Student: Three phenylalanines in a row stand out in this target, a zinc ribbon domain-containing protein from an unclassified Spiroplasma. Here are the two starting sequences.
Target: MSDGNKNYKKCQSCALAINNDKNRGTNEDGTLSAKYCWHCYKNGQFTQPNINCDEMQQISFSFFKKQHPIKAFFFRKSYFKAIAKLSRWMDKNK
Starting nanobody: QVQLQESGGGLVQAGGSLRLSCAASGNENGREVRGWYRQAPGKERELVAGIPWSGRALYADSVKGRFTISRDNAKNTVYLQMNSLKPEDTAVYYCAVFRYTEDNPFDNNDYWGQGTQVTVSS

This is the structural model for those sequences.
Amino acid sequence: MSDGNKNYKKCQSCALAINNDKNRGTNEDGTLSAKYCWHCYKNGQFTQPNINCDEMQQISFSFFKKQHPIKAFFFRKSYFKAIAKLSRWMDKNK
Amino acid sequence: QVQLQESGGGLVQAGGSLRLSCAASGNENGREVRGWYRQAPGKERELVAGIPWSGRALYADSVKGRFTISRDNAKNTVYLQMNSLKPEDTAVYYCAVFRYTEDNPFDNNDYWGQGTQVTVSS
Repeated sequence: MSDGNKNYKKCQSCALAINNDKNRGTNEDGTLSAKYCWHCYKNGQFTQPNINCDEMQQISFSFFKKQHPIKAFFFRKSYFKAIAKLSRWMDKNK
Repeated sequence: QVQLQESGGGLVQAGGSLRLSCAASGNENGREVRGWYRQAPGKERELVAGIPWSGRALYADSVKGRFTISRDNAKNTVYLQMNSLKPEDTAVYYCAVFRYTEDNPFDNNDYWGQGTQVTVSS
């Protein structure tokens, strides 16, 4: 169930842009996720529930590097830190 | 807001040289990276060169030794000196500004010029 008052611009798992509804994942009730992209989240569940933050950092960065090689080269450390700050990886209730 | 003004493109024979310029206005003096990409017809946009505020520049392997990126921070301008030009260098060249913020490095705060055509005849 999405937070009705907050829609994120970036997937809170992998940072894919989700301001375009085509990229949003789905909640259990079939509505679009406010937080997660379709790669990461379907029917209210993460598609890779056991992946850790380090693994997601590598996957996400590999796609980012293809699209933005200059930014990737100069901002790699900042990118990794930013992935770790996404709400999926900051959830302390696990 | 950043506005970018590119100049220096044109037609040149193989082996020749061109110097591209990219003046920026409205830049903040924060960890900005400036760069050049190019796109040839039928191909995807590719990296040419990038330069941080301070430190070493980055070059694509295909241009190393032939192209030099430099910046004049007082004029807020970056240059791309292109020597030993080949027909394969023919493309639209785009300058860009890439801003970093720790709060939101994912924001699409990139600014792009409109592009300048470089055509290298054989």

Tutor: Those are F73, F74 and F75 of the target, on a helix, and they are unusually greasy for an exposed surface. In the starting model, the nanobody's V33, P52 and L58 all lie against F74, while its Y100 reaches F75 and S78. Nearby, the binder's F98 covers the target's I70 and K71, its D110 pairs with K71, and its F106 sits among K10, A15, Y79, A82 and I83. So the site mixes aromatic grease with a rim of lysines. Residues are numbered straight along each chain, not by an antibody scheme. Everything here, structures and binding effects alike, is computed rather than measured, and may be wrong.

Student: Take D107N, in CDR3. Is it expected to raise affinity or lower it?

Tutor: Neither, by prediction, so the baseline stays as it is. D107 only comes near the target's K10 and K71, and N107 only comes near K71. The mutation removes a negative charge, but with so little contact there is probably not much to lose.

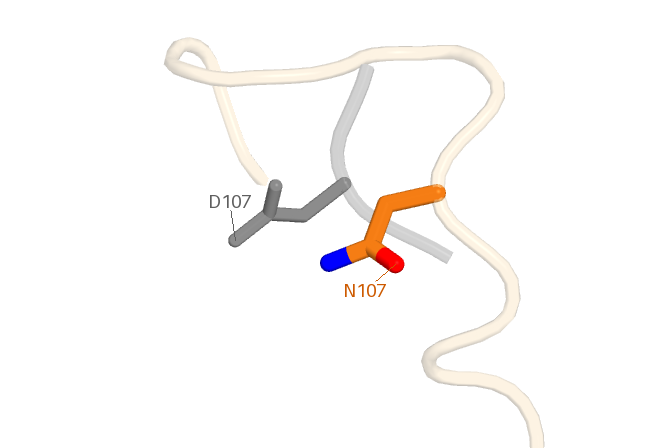
D107N in close-up, with the old side chain in gray and the new one in orange; no target residue, which would be blue, is close enough to be drawn. In every panel, a dashed line is a polar contact in that particular model; a bond that most other predictions lack is treated as absent in the text.

Student: Now a pair: P52N in CDR2 and F98L in CDR3. Does predicted binding to the target drop?

Tutor: No, it climbs, and this variant becomes the baseline. N52 still rests against the target's F74, and L98 still covers I70 and K71, as F98 did. Elsewhere, the binder's W53 now meets F75, and its R56 meets F73 and F74. Those extra contacts may account for the gain, but the two mutations arrive together, so neither can claim it.

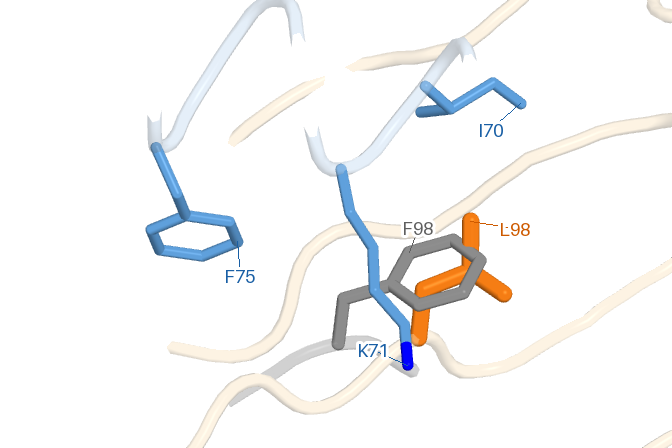
F98L in close-up, beside the target's I70, K71 and F75.

Student: Another pair at the same positions: N52T and L98E. Harmful or helpful?

Tutor: Neither, apparently; the model ranks it level with the baseline, which stays. T52 keeps its contact with the target's F74. E98 still touches K71 but gives up I70. Its negative charge near a lysine may make up for the lost greasy contact, though the whole pose also shifts, so that reading is tentative.

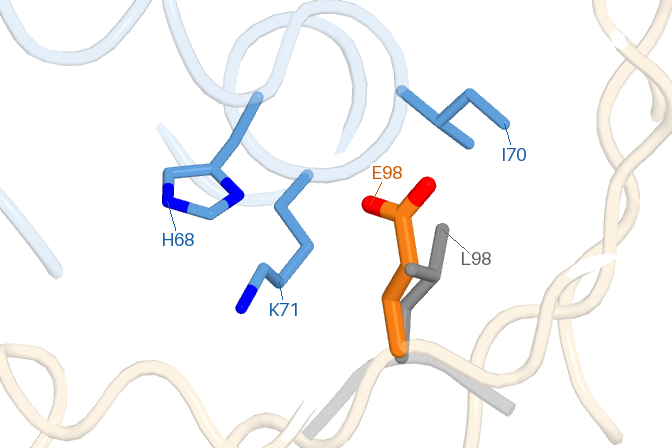
L98E in close-up, beside the target's H68, I70 and K71.

Student: Tell me whether D103E, in CDR3, affects how the binder binds.

Tutor: It seems to: predicted binding improves, and E103 joins the baseline. D103 merely sits near the target's K10, whereas the backbone of E103 hydrogen-bonds to it. The binder's Y100 also gains a hydrogen bond to S78, and its E102 now touches K81. The acid keeps its charge and gets longer, which may suit a lysine neighbor, although the new bond at 103 comes from the backbone, not the side chain.

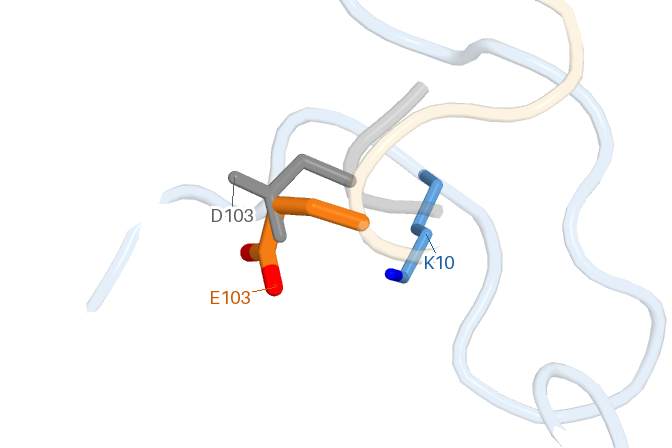
D103E in close-up, beside the target's K10.

Student: Next, N104Y with F106Y, both in CDR3. Does the pair reduce how well the binder holds on?

Tutor: No, the predicted hold becomes firmer, and both tyrosines enter the baseline. N104 is only close to the target's K9 and K10; Y104 lies firmly against them. Y106 keeps F106's neighbors, A15, L16, F64 and Y79, and adds a hydrogen bond to Y79. More aromatic surface and one more polar contact plausibly help, but this variant can't say which tyrosine matters more.

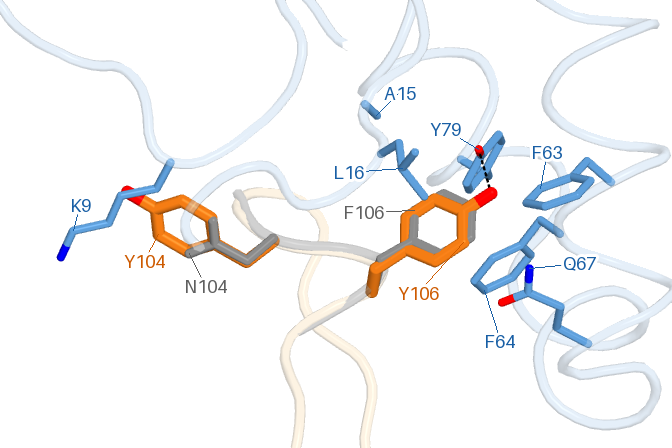
F106Y and N104Y in close-up, beside the target's K9, A15, L16, F63, F64, Q67 and Y79.

Student: What does G50L together with L58V, both in CDR2, do to binding?

Tutor: It impairs it badly, according to the model, so the baseline stands. G50 is just near the target's I70 and F74, and L50 does press against both. V58 touches F73 and F74 but loses L58's contact with I70. Meanwhile the binder's Y37, in the framework, loses P69 and I70, and its L98 loses K71. Perhaps the bulk added at 50 disturbs its neighbors, but the pair can't be separated.

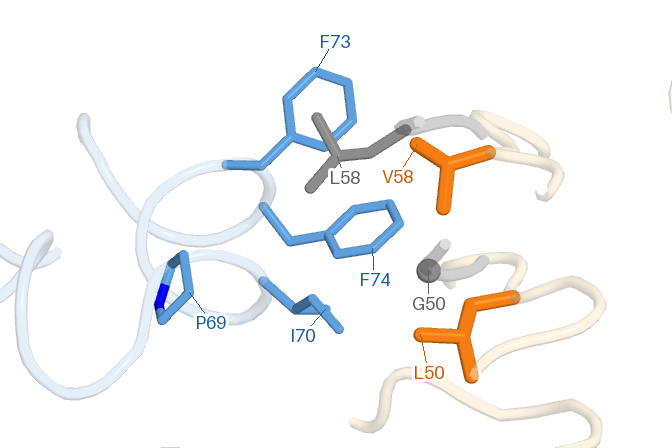
L58V and G50L in close-up, beside the target's P69, I70, F73 and F74.

Student: Y100H, in the middle of CDR3: would you expect it to enhance affinity or reduce it?

Tutor: Reduce it, and by a wide margin, so Y100 stays in the baseline. Y100 touches the target's F64, F75, S78 and Y79, with hydrogen bonds to S78 and to the backbone of Y79. H100 keeps the S78 bond but loses F64 and the bond to Y79's backbone. The binder's E102 also loses its hydrogen bond to S78. Histidine is smaller and more polar than tyrosine, which probably suits this greasy spot less well.

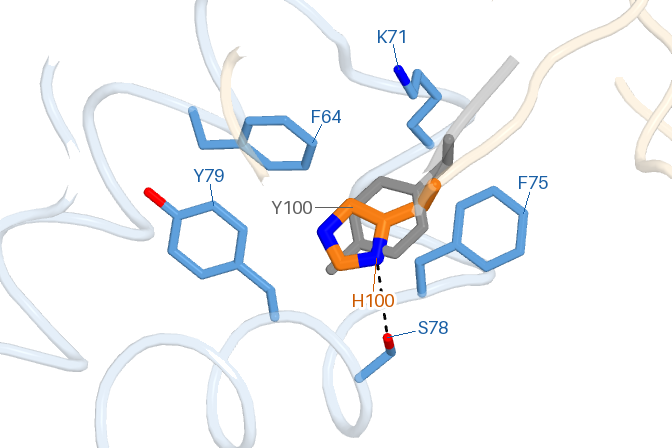
Y100H in close-up, beside the target's F64, K71, F75, S78 and Y79.

Student: Judge L98A, then. Does predicted binding drop?

Tutor: Yes, it drops, though not as steeply as with Y100H, and L98 stays. L98 covers both I70 and K71 of the target; A98 reaches only K71. Alanine is simply smaller, so lost greasy contact is the likely reason. New contacts elsewhere, such as the binder's V33 with I70, don't appear to make up for it.

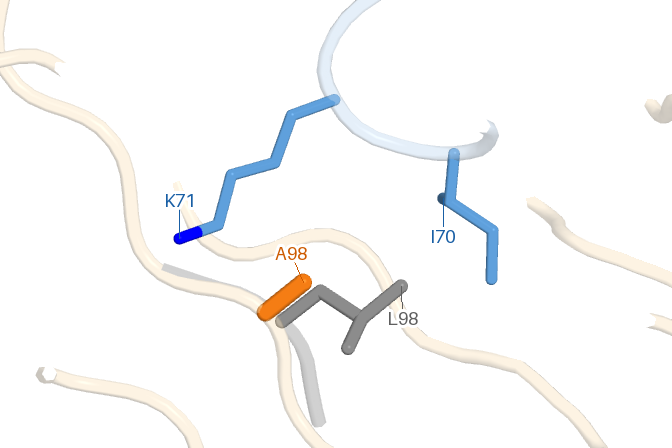
L98A in close-up, beside the target's I70 and K71.

Student: Is Y106L harmful or helpful? Leucine is greasy too.

Tutor: Harmful, apparently, and severely so; the baseline keeps Y106. Y106 lies against the target's A15, L16, F64 and Y79 and hydrogen-bonds to Y79. L106 is left merely near A15. Leucine is greasy but has no aromatic ring and no polar group, so it probably can't fill the same space or replace the bond.

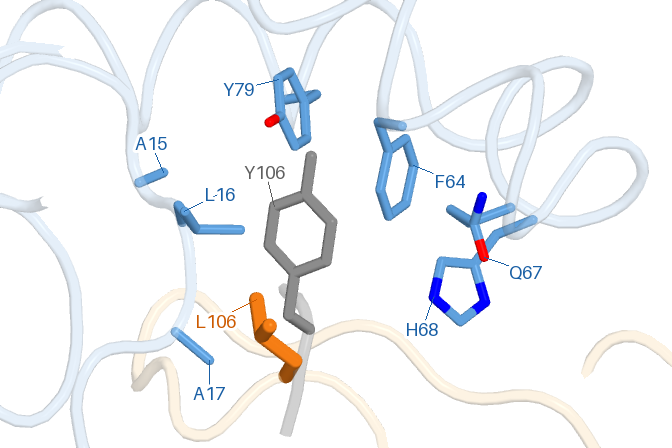
Y106L in close-up, beside the target's A15, L16, A17, F64, Q67, H68 and Y79.

Student: And Y106L joined by E102T, also in CDR3? Does that variant affect binding?

Tutor: It seems to: predicted binding weakens greatly, and the baseline is unchanged. E102 forms a salt bridge with the target's K85, hydrogen-bonds to S78 and touches K81 and A82. T102 only comes close to A82 and K85. Threonine has no charge to offer a lysine, but Y106L alone already costs a great deal, so E102T's own share is unknown.

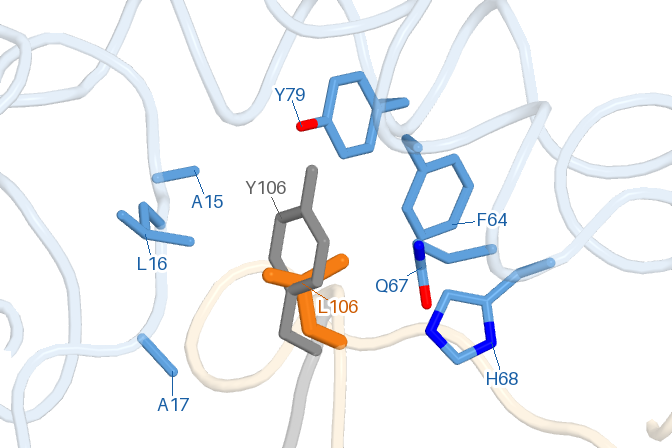
Y106L in close-up in the variant that also carries E102T, beside the target's A15, L16, A17, F64, Q67, H68 and Y79.

Student: Does N52D with Y104V reduce how well the binder holds onto the target?

Tutor: Yes, the hold is much reduced in the prediction, so neither mutation is kept. D52 still rests against the target's F74, but V104 has no lasting contact, where Y104 covers K9 and K10. The binder's Y100 also loses its hydrogen bonds to S78 and to Y79's backbone. Valine is probably too small to do tyrosine's job at 104, though N52D may contribute to the loss.

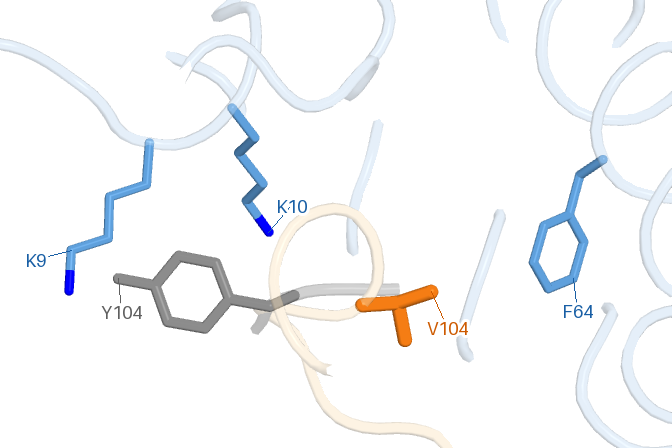
Y104V in close-up, beside the target's K9, K10 and F64.

Student: Explain what L58M plus L98R does to binding.

Tutor: It is predicted to impair it heavily, and the baseline holds. M58 touches the target's F73 and F74 but not I70. R98 also loses I70 and keeps only K71, where two positive charges probably repel each other. The binder's E102 gains a salt bridge with K81, evidently not enough to compensate. The damage can't be divided between the two mutations.

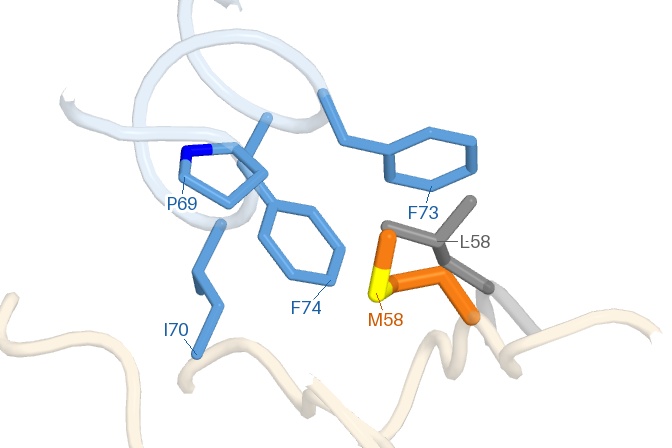
L58M in close-up, beside the target's P69, I70, F73 and F74.

Student: R99Y, in CDR3, swaps a charged side chain for an aromatic one. Is it expected to raise affinity or lower it?

Tutor: Neither; the model sees no real change, and R99 stays. At this position the contact is a hydrogen bond from the binder's backbone to the target's K71, and Y99 makes it too. Since the side chain isn't what makes that bond, swapping it probably matters little.

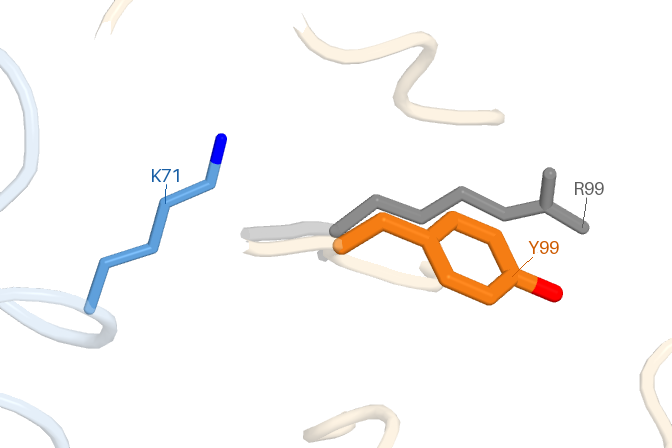
R99Y in close-up, beside the target's K71.

Student: Judge Y100H with Y106D. Does binding drop?

Tutor: Yes, and the predicted drop is large, so the baseline stays. H100 again loses the target's F64 and the bond to Y79's backbone. D106 leaves A15, L16, F64 and Y79 altogether and only comes near K9. A small, charged side chain is a poor match for a greasy patch, but Y100H alone is already very costly, so Y106D's share is unclear.

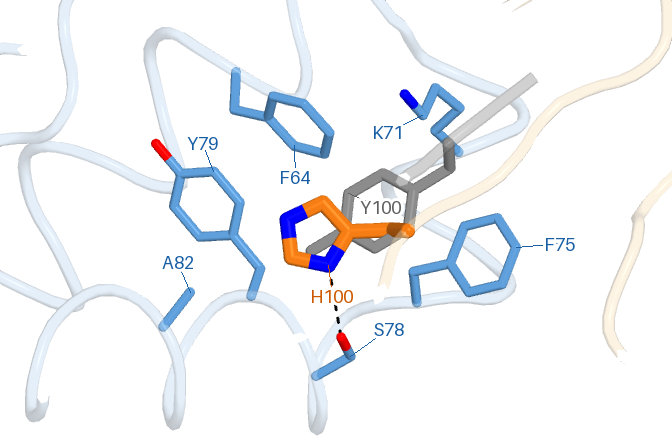
Y100H in close-up in the variant that also carries Y106D, beside the target's F64, K71, F75, S78, Y79 and A82.

Student: Is Y106W harmful or helpful?

Tutor: Helpful, apparently, and W106 enters the baseline. It keeps the target's A15, L16 and F64, adds A17, F63, Q67 and H68, and still hydrogen-bonds to Y79. The larger aromatic surface is the likely reason, and here the mutation stands alone.

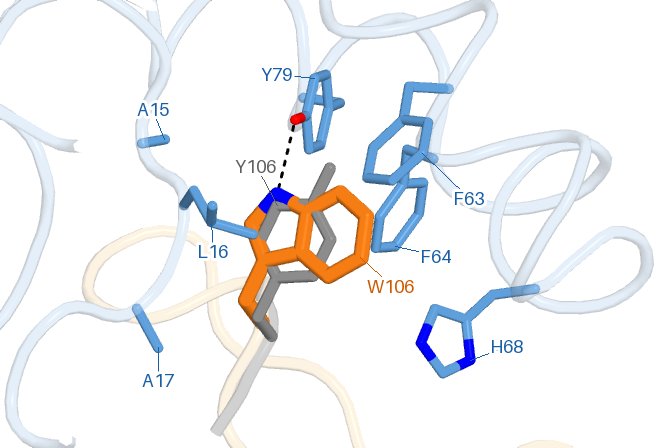
Y106W in close-up, beside the target's A15, L16, A17, F63, F64, H68 and Y79.

Student: Tell me whether E102P with W106S affects how the binder binds.

Tutor: It seems to: predicted binding weakens greatly, and the baseline remains. P102 keeps only A82 of the target, losing S78, K81 and the salt bridge with K85. S106 has no stable contact at all. Serine is small and polar, so it probably can't replace tryptophan's broad cover, but the two losses come together.

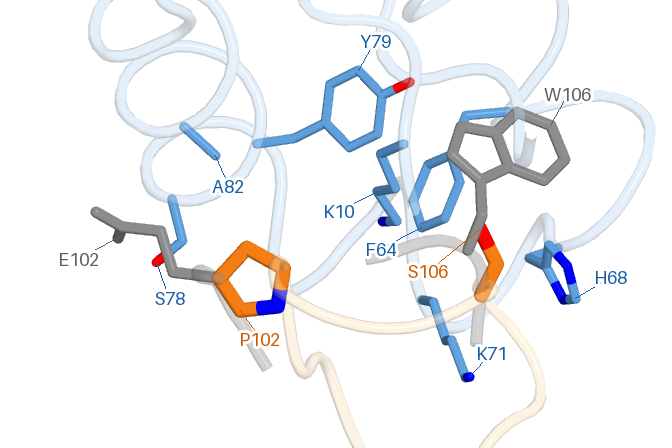
W106S and E102P in close-up, beside the target's K10, F64, H68, K71, S78, Y79 and A82.

Student: So which design comes out best overall?

Tutor: The one with W106. Compared with the start, it carries P52N, F98L, D103E, N104Y and F106W. It is predicted to bind far better than the start, and the model is confident of its interface.
Final nanobody: QVQLQESGGGLVQAGGSLRLSCAASGNENGREVRGWYRQAPGKERELVAGINWSGRALYADSVKGRFTISRDNAKNTVYLQMNSLKPEDTAVYYCAVLRYTEEYPWDNNDYWGQGTQVTVSS

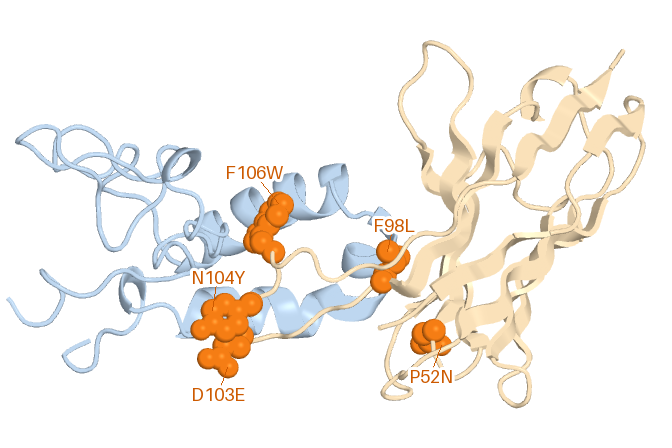
The whole final complex, with the target in pale blue, the binder in pale orange, and side chains that differ from the start as orange spheres.

Student: What does this target want from a binder, then?

Tutor: Above all, the predictions favor a large aromatic at binder position 106, lying among the target's A15, L16, F63 and F64. Tryptophan does best; leucine fails alone, and aspartate and serine fail in pairs. They also favor tyrosine at 100, for its greasy contacts and its hydrogen bonds to S78 and Y79's backbone.

At 98, a medium-sized greasy side chain such as leucine suits I70 and K71. Alanine is too small, arginine sits in a losing pair, and glutamate is tolerated alongside N52T.

The lysines favor acids: glutamate at 103 near K10, and probably glutamate at 102 for K85, though 102 is only ever changed together with 106. Tyrosine at 104 looks good over K9 and K10, again judged only in pairs. In CDR2, keeping G50 and L58 seems prudent, since changes there appear only in losing pairs. Positions 99 and 107 look forgiving of the single swaps tried.

What to avoid, then, is a small or charged side chain at 106, a lost tyrosine at 100, and probably a positive charge facing K71.